Interviewer: How does a small helical protein grip a surface that mixes greasy helices with charged and polar loops? That is the problem posed by this site on an SKP1-like protein from Arachis.

The target sequence is: MDKWPSSNLMGSPLKKIMLCSSEKEIFSVEEQVMVQHSVIINNMIEDGSYNHEESKIPLDCVDSKTLKKVIDYCTHHTHHHNDNQEDLEAWDAQFLNVDSNGLYDLLMAANYLEIRNLLDLIYGTIKNMIKGKKIDEIRRIFNIKDHGFTPEEEEQNRKEYPHFY

The starting minibinder, 77 residues long, is: MSEKERKELIKFYTEFLLNIIERFLKKGVTLEQVMKVVERLLDKLDEDVKDEVLKEVVKRGKKYEKKQIKKKKKKKK

Co-folded model of the target and the binder:
Amino acid sequence: MDKWPSSNLMGSPLKKIMLCSSEKEIFSVEEQVMVQHSVIINNMIEDGSYNHEESKIPLDCVDSKTLKKVIDYCTHHTHHHNDNQEDLEAWDAQFLNVDSNGLYDLLMAANYLEIRNLLDLIYGTIKNMIKGKKIDEIRRIFNIKDHGFTPEEEEQNRKEYPHFY
Amino acid sequence: MSEKERKELIKFYTEFLLNIIERFLKKGVTLEQVMKVVERLLDKLDEDVKDEVLKEVVKRGKKYEKKQIKKKKKKKK
């Protein structure tokens, strides 16, 4: 009578990993989903740095709202990778239908986790939002503010960090 | 492009990227990690002014980071 629902031919949830947001909320995610898309998480799993029994991966710079969106992106692209290009592009466009603050947060999270395909999507989206627009409109879209330094601060920086890069 | 247009682009990209830097630093991302995003974004956006923008962004981003450290310590006199 060991009859599990055979509707799950192989897709049993195998391994889960625990991601911890900046608000300390825990997200249990299929390992496959994150390993396929995040270089950082893949490396932690491959080199044995992550202990499934006791470990949480702290993401202190990623809030819960943003982490949910990152997980949604990775989950969708893991399970729908065979969709045609038009369907994938439509989903990605709707996924990035966010305000500028949401876009900044996603960019930071994708960089922190080294999710290359999400980074490339965000970079392309930003480029398209800027393309063909006047500078004043772009400032409004991205809510850009002036980050000026005083002349004294500029001189000090030249002396302290002449070859920072 | 004209020299005036070039100066406006440099100013715009510098301001845009500093806004990103400020946001990331407030969330605890290191300046080193943020500069990886800045460099890739600038490569995608505009190669013609990249070097000048990057120099300004590095300079101002380090000053911002330094201010945040002083605010946490608030020690000097």

Designer: Every structure and outcome here is computed, with no affinity measured. The binder's first helix lays Phe12 and Phe16 against hydrophobic target residues, including Ile126, Ile135 and Ile144, with salt bridges to the target's Arg139 and Asp105. Its second helix covers the target's Leu107 and Tyr123, and its third reaches the target's Phe149.

Interviewer: Does swapping Phe24 to His, in the first helix, make this binder stickier?

Designer: Yes, it is predicted to be stickier, and the swap stays. Phe24 rests against the target's Leu107 and Met108. Histidine keeps Met108, trades Leu107 for Tyr104 and hydrogen-bonds to the target's Asp105, although the binder's Arg23 loses its bond to the target's Asn101. A polar ring plausibly suits this border between greasy and charged surface.

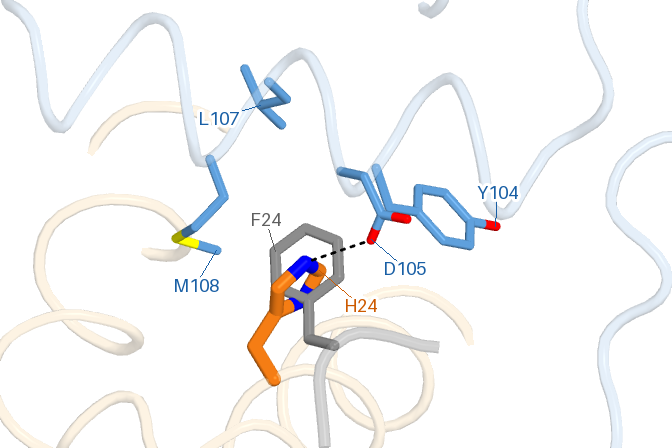
Phe24 to His beside the target's Tyr104, Asp105, Leu107 and Met108, with the old side chain gray, the new one orange and target residues blue. Dashes in these pictures mark polar contacts in a single prediction; a bond that most other predictions lack is treated as absent in the text.

Interviewer: What is the expected affinity change for Asn19 to Thr, in the same helix?

Designer: A predicted increase, so this is carried forward too. Asn19 leans on the target's Ile144, whereas threonine hydrogen-bonds to the backbone of the target's Lys145. The binder's Glu15 and Leu18 also gain contact with the target's His147. I infer that the small hydroxyl-bearing side chain helps this loop settle against the helix.

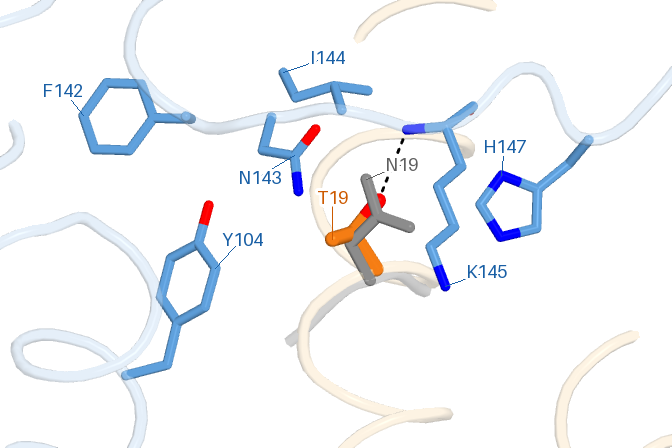
Asn19 to Thr near the target's Ile144, Lys145 and His147, with the old binder laid onto the new pose.

Interviewer: What's Val29 to Leu, in the loop after that helix, likely to do to binding?

Designer: Likely diminish it sharply, so it is dropped. Valine only grazes the target's Cys61 and Met108. Leucine presses on both, but the binder shifts and its Glu15 loses hold of the target's His147. Extra bulk here may pry the binder away from contacts elsewhere.

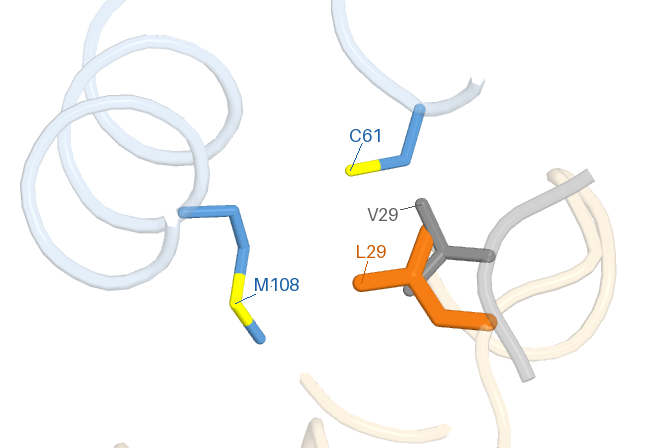
Val29 to Leu beside the target's Cys61 and Met108.

Interviewer: Does Val34 to Phe, in the second helix, improve recognition of the target?

Designer: No, predicted recognition worsens greatly, and valine stays. Both side chains touch the target's Met108. Some contacts appear elsewhere, but the binder's Phe16, Lys44 and Leu45 lose the target's Ile130, Tyr123 and Lys127, respectively. The ring may be too large for the helices to sit properly.

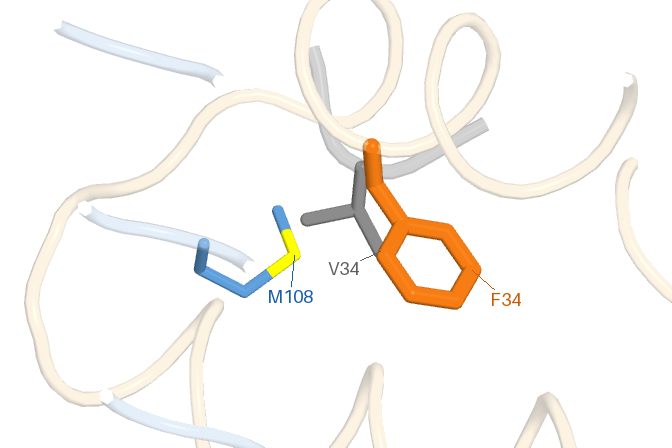
Val34 to Phe next to the target's Met108.

Interviewer: Take Glu15 to Tyr and Arg23 to Asn in the first helix, with Gln33 to Trp and Leu41 to Met in the second. Is that stickier?

Designer: No, it is predicted to be far less sticky, and is discarded. Beforehand, Glu15 and Arg23 form salt bridges with the target's Arg139 and Asp105, Gln33 brushes its Asn111 and Tyr112, and Leu41 lies against its Tyr123 and Ile126. Afterwards, no reliable bound arrangement emerges. Removing those charges could matter, but no single swap can be blamed.

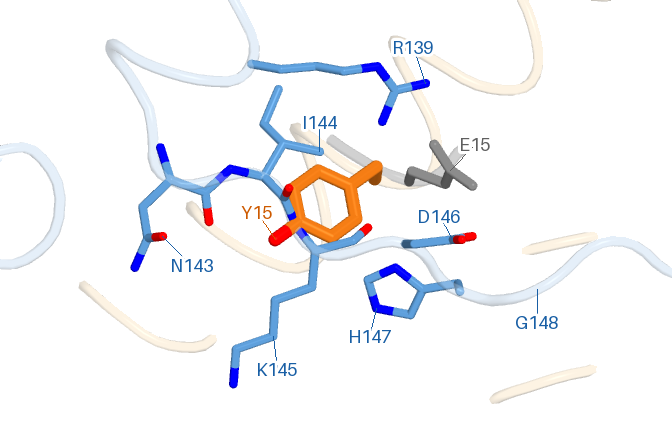
Glu15 to Tyr near the target's Arg139, Asp146 and His147, with the variant laid onto the earlier design's pose.

Interviewer: How is affinity expected to change with Lys11 to Asp, in the first helix?

Designer: A large decrease is predicted, so lysine stays. It only skims the target's Asp146 and Phe149, yet with aspartate the binder has no dependable placement. A negative charge near Asp146 may be repelled, though such light contacts hardly explain the size of the loss.

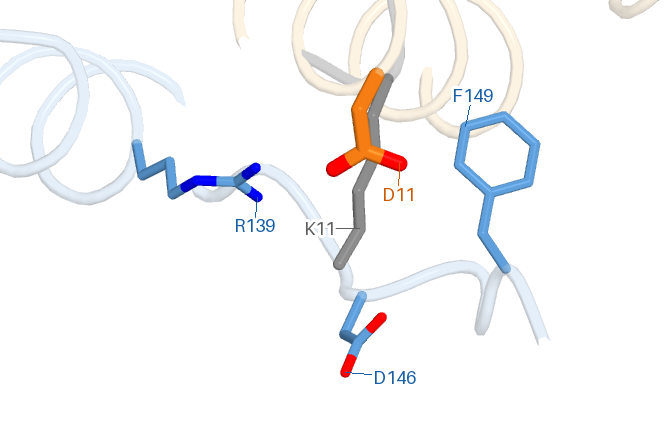
Lys11 to Asp near the target's Arg139, Asp146 and Phe149, with the variant laid onto the earlier design's pose.

Interviewer: What is Arg60 to Thr, in the third helix, likely to do?

Designer: Likely weaken binding a great deal, so it is rejected. Arginine lies against the target's Phe149 and hydrogen-bonds to the backbone of its His147. Threonine makes no lasting contact, the binder moves, and its Glu15 lets go of His147 too. Arginine's reach probably helps pin that loop.

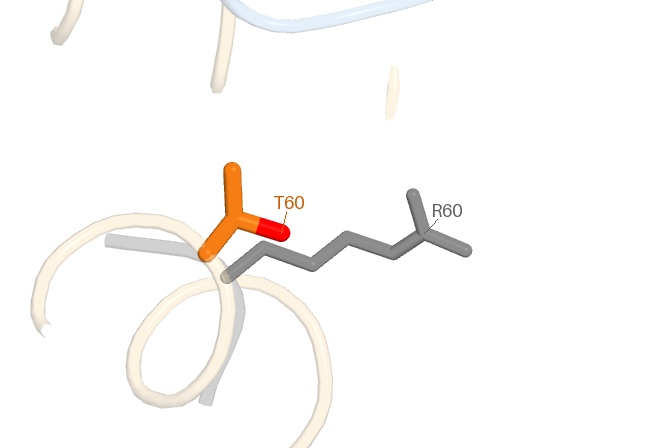
Arg60 to Thr, with the old binder laid onto the new pose and no target residue close enough to draw.

Interviewer: Is the target recognized better with Glu15 to Leu alone?

Designer: No, predicted recognition is much worse, and the swap is dropped. Glutamate pairs with the target's Arg139 and hydrogen-bonds to the backbone of its His147, despite the like charge of Asp146 nearby. Leucine's side chain can do neither, and no convincing complex forms. Together with the earlier tyrosine variant, this suggests the position needs an acid.

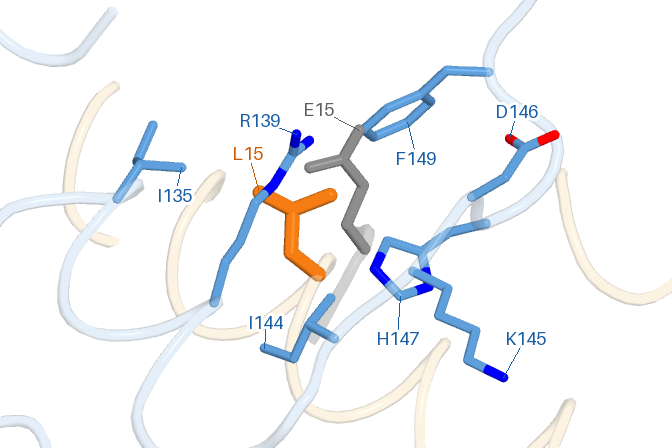
Glu15 to Leu near the target's Arg139, Asp146 and His147.

Interviewer: Does Lys55 to Glu, in the third helix, make it stickier?

Designer: No, it is predicted to be about equally sticky, so the best design so far stands. Neither side chain holds on to the target, which probably explains why reversing the charge matters little. Elsewhere, the binder's Lys70 gains the target's Tyr161, while its Glu15 loses the bond to the target's His147.

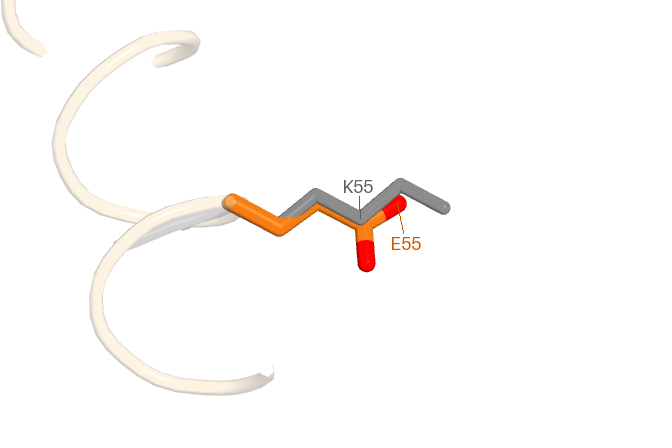
Lys55 to Glu, with the old binder laid onto the new pose and no target residue within drawing range.

Interviewer: What affinity change is expected from Lys11 to Glu, Thr14 to Ala and Leu18 to Tyr in the first helix, plus Glu52 to Leu in the third?

Designer: A steep predicted decrease, and none is kept. Originally Lys11 sits near the target's Asp146, Thr14 touches its Phe149 and Leu18 its His147, while Glu52 has no regular partner. The variant cannot be placed with confidence. An acid at binder position 11 echoes the aspartate round, but the other swaps could contribute.

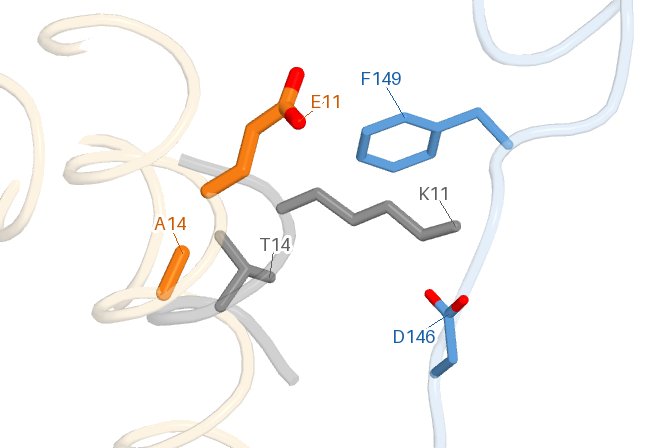
Lys11 to Glu and Thr14 to Ala beside the target's Asp146 and Phe149.

Interviewer: What's Phe12 to Leu, in the first helix, likely to do to binding?

Designer: Likely next to nothing, and phenylalanine stays. Leucine still meets the target's Ile135, Ile138 and Arg139, giving up only Ile144. This patch seems content with a sizeable hydrophobic side chain, aromatic or not.

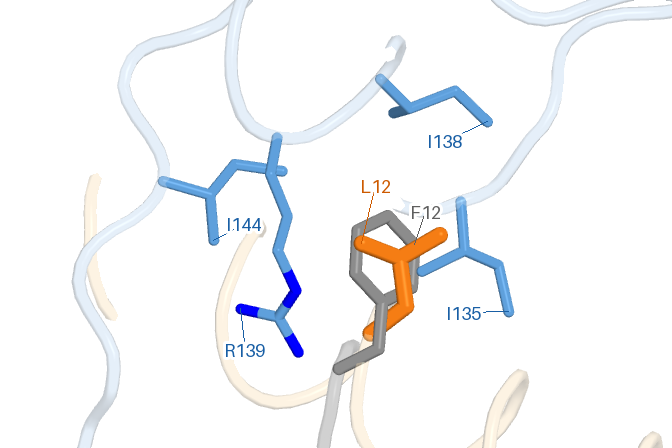
Phe12 to Leu among the target's Ile135, Ile138, Arg139 and Ile144.

Interviewer: Does Val37 to Asn, in the second helix, confer improved recognition?

Designer: No, recognition is predicted to worsen considerably, so valine remains. It nestles against the target's Leu107, Met108 and Asn111, with a backbone hydrogen bond to Tyr123. Asparagine keeps Met108, touches Tyr112 and makes a backbone bond to Asn111, but loses Leu107 and Tyr123 as the binder slides. A polar amide is probably a poor cover for this largely greasy spot.

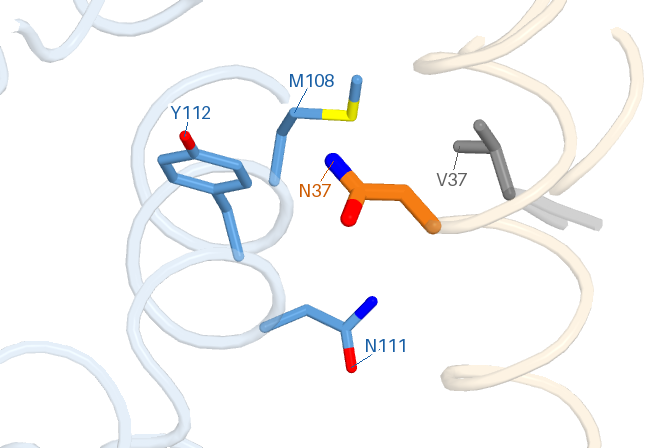
Val37 to Asn near the target's Met108, Asn111 and Tyr112, with the old binder laid onto the new pose.

Interviewer: Across the three helices, do Arg23 to Leu, Lys27 to Ile, Val34 to His and Arg60 to His make it stickier?

Designer: No, far less sticky by prediction, and the set is dropped. Arg23 and Lys27 had salt bridges to the target's Asp105, Lys27 also to its Asp63, while Val34 touched its Met108 and Arg60 held its His147 and Phe149. Now there is no trustworthy pose. Lost charge pairing may contribute, but replacing Val34 or Arg60 alone, with other residues, also fares badly.

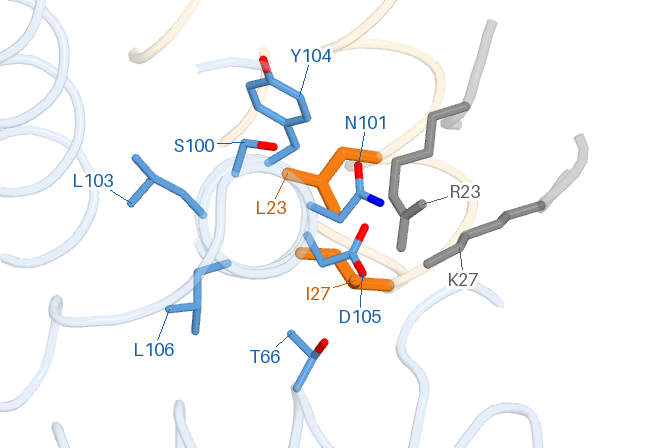
Arg23 to Leu and Lys27 to Ile near the target's Asn101, Tyr104 and Asp105, with the variant laid onto the earlier design's pose.

Interviewer: What is the expected affinity change for Glu15 to Asp in the first helix, Lys44 to Met in the second, and Lys63 to Ile and Lys66 to Val in the third?

Designer: A predicted increase, making this the best design so far. Asp15 preserves the links to the target's Arg139 and His147 and also touches its Lys145. Met44 keeps the target's Tyr123 and adds Lys127. The lysines at binder positions 63 and 66 had no stable partners. Now Ile63 meets the target's Phe149, Asn157, Tyr161, Phe164 and Tyr165, and Val66 joins it on Tyr161 and Phe164.

Covering those aromatic rings is an attractive explanation, though no swap is tested alone. The binder's His24 and Lys27 lose their bonds to the target's Asp105, so those appear dispensable here.

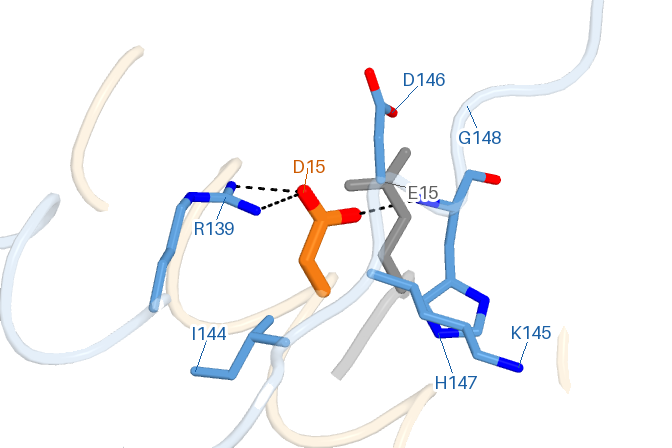
Glu15 to Asp beside the target's Arg139, Lys145, Asp146 and His147.

Interviewer: What are Phe12 to Leu and His24 to Phe in the first helix, with Tyr64 to Val and Lys71 to Glu in the third, likely to do?

Designer: Likely little to binding overall, so they are not adopted. Leu12 keeps the target's Ile135 and Ile138 but loses Arg139 and Ile144. Phe24 adds the target's Leu107 to Met108. Val64 gives up tyrosine's contacts with the target's His147 and Phe149, and binder position 71 stays unengaged. Gains and losses may cancel, and histidine's earlier advantage may depend on its surroundings.

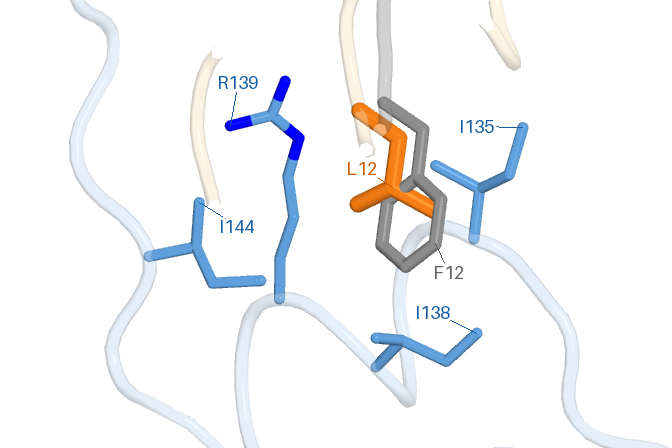
Phe12 to Leu against the target's Ile135, Ile138, Arg139 and Ile144.

Interviewer: Does recognition improve with His24 to Tyr in the first helix, plus Lys59 to Thr, Arg60 to Asn and Ile63 to Gln in the third?

Designer: No, predicted recognition worsens, and these are left out. Tyr24 keeps the target's Met108 and adds a hydrogen bond to its Tyr104 backbone. Thr59 loses the target's Phe164 and Tyr165, and Asn60 loses its His147, barely reaching Phe149. Gln63 hydrogen-bonds to the target's Asn157 and Tyr165 but abandons Tyr161 and Phe164. The new bonds may not repay the lost packing, though the swaps cannot be separated.

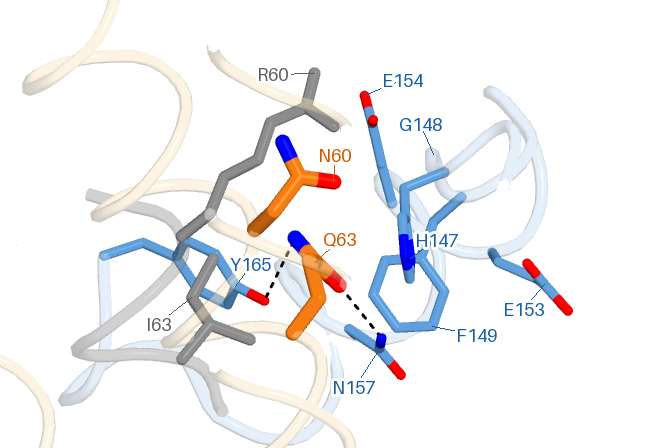
Ile63 to Gln and Arg60 to Asn near the target's His147, Phe149, Asn157 and Tyr165.

Interviewer: Which design comes out best overall?

Designer: The one carrying Asp15, Thr19, His24, Met44, Ile63 and Val66. It has a confidently modelled interface and is predicted to bind far better than the start.

Its sequence is: MSEKERKELIKFYTDFLLTIIERHLKKGVTLEQVMKVVERLLDMLDEDVKDEVLKEVVKRGKIYEVKQIKKKKKKKK

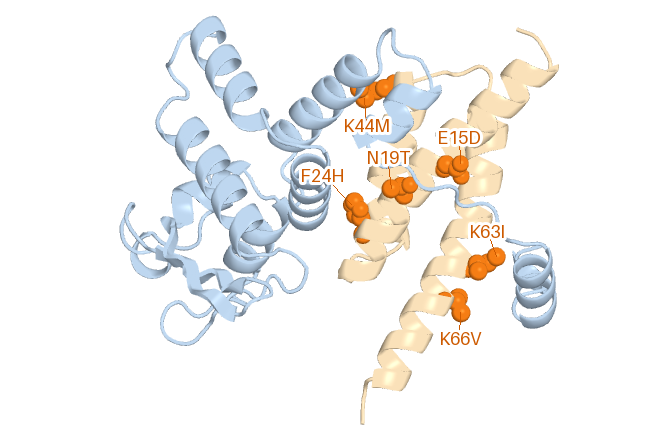
The whole final complex, with the target pale blue, the binder pale orange and side chains that differ from the start as orange spheres.

Interviewer: So what does this target want from a binder?

Designer: The predictions favor hydrophobic side chains on its greasy helices: Phe or Leu at binder position 12, valine at 37, and the untested support of Phe16 and Ile20. Around the target's His147 loop, they favor an acid at binder position 15 paired with the target's Arg139, threonine at 19 and arginine at 60. The binder's Arg23 pairs with the target's Asp105, and a ring at 24 covers the target's Met108. As a group with Asp15 and Met44, the binder's Ile63 and Val66 are favored, lying over the target's aromatic tail.

The predictions argue against an acid at binder position 11, losing the acid at 15, extra bulk at 29 or 34, a polar amide at 37 and a shorter side chain at 60.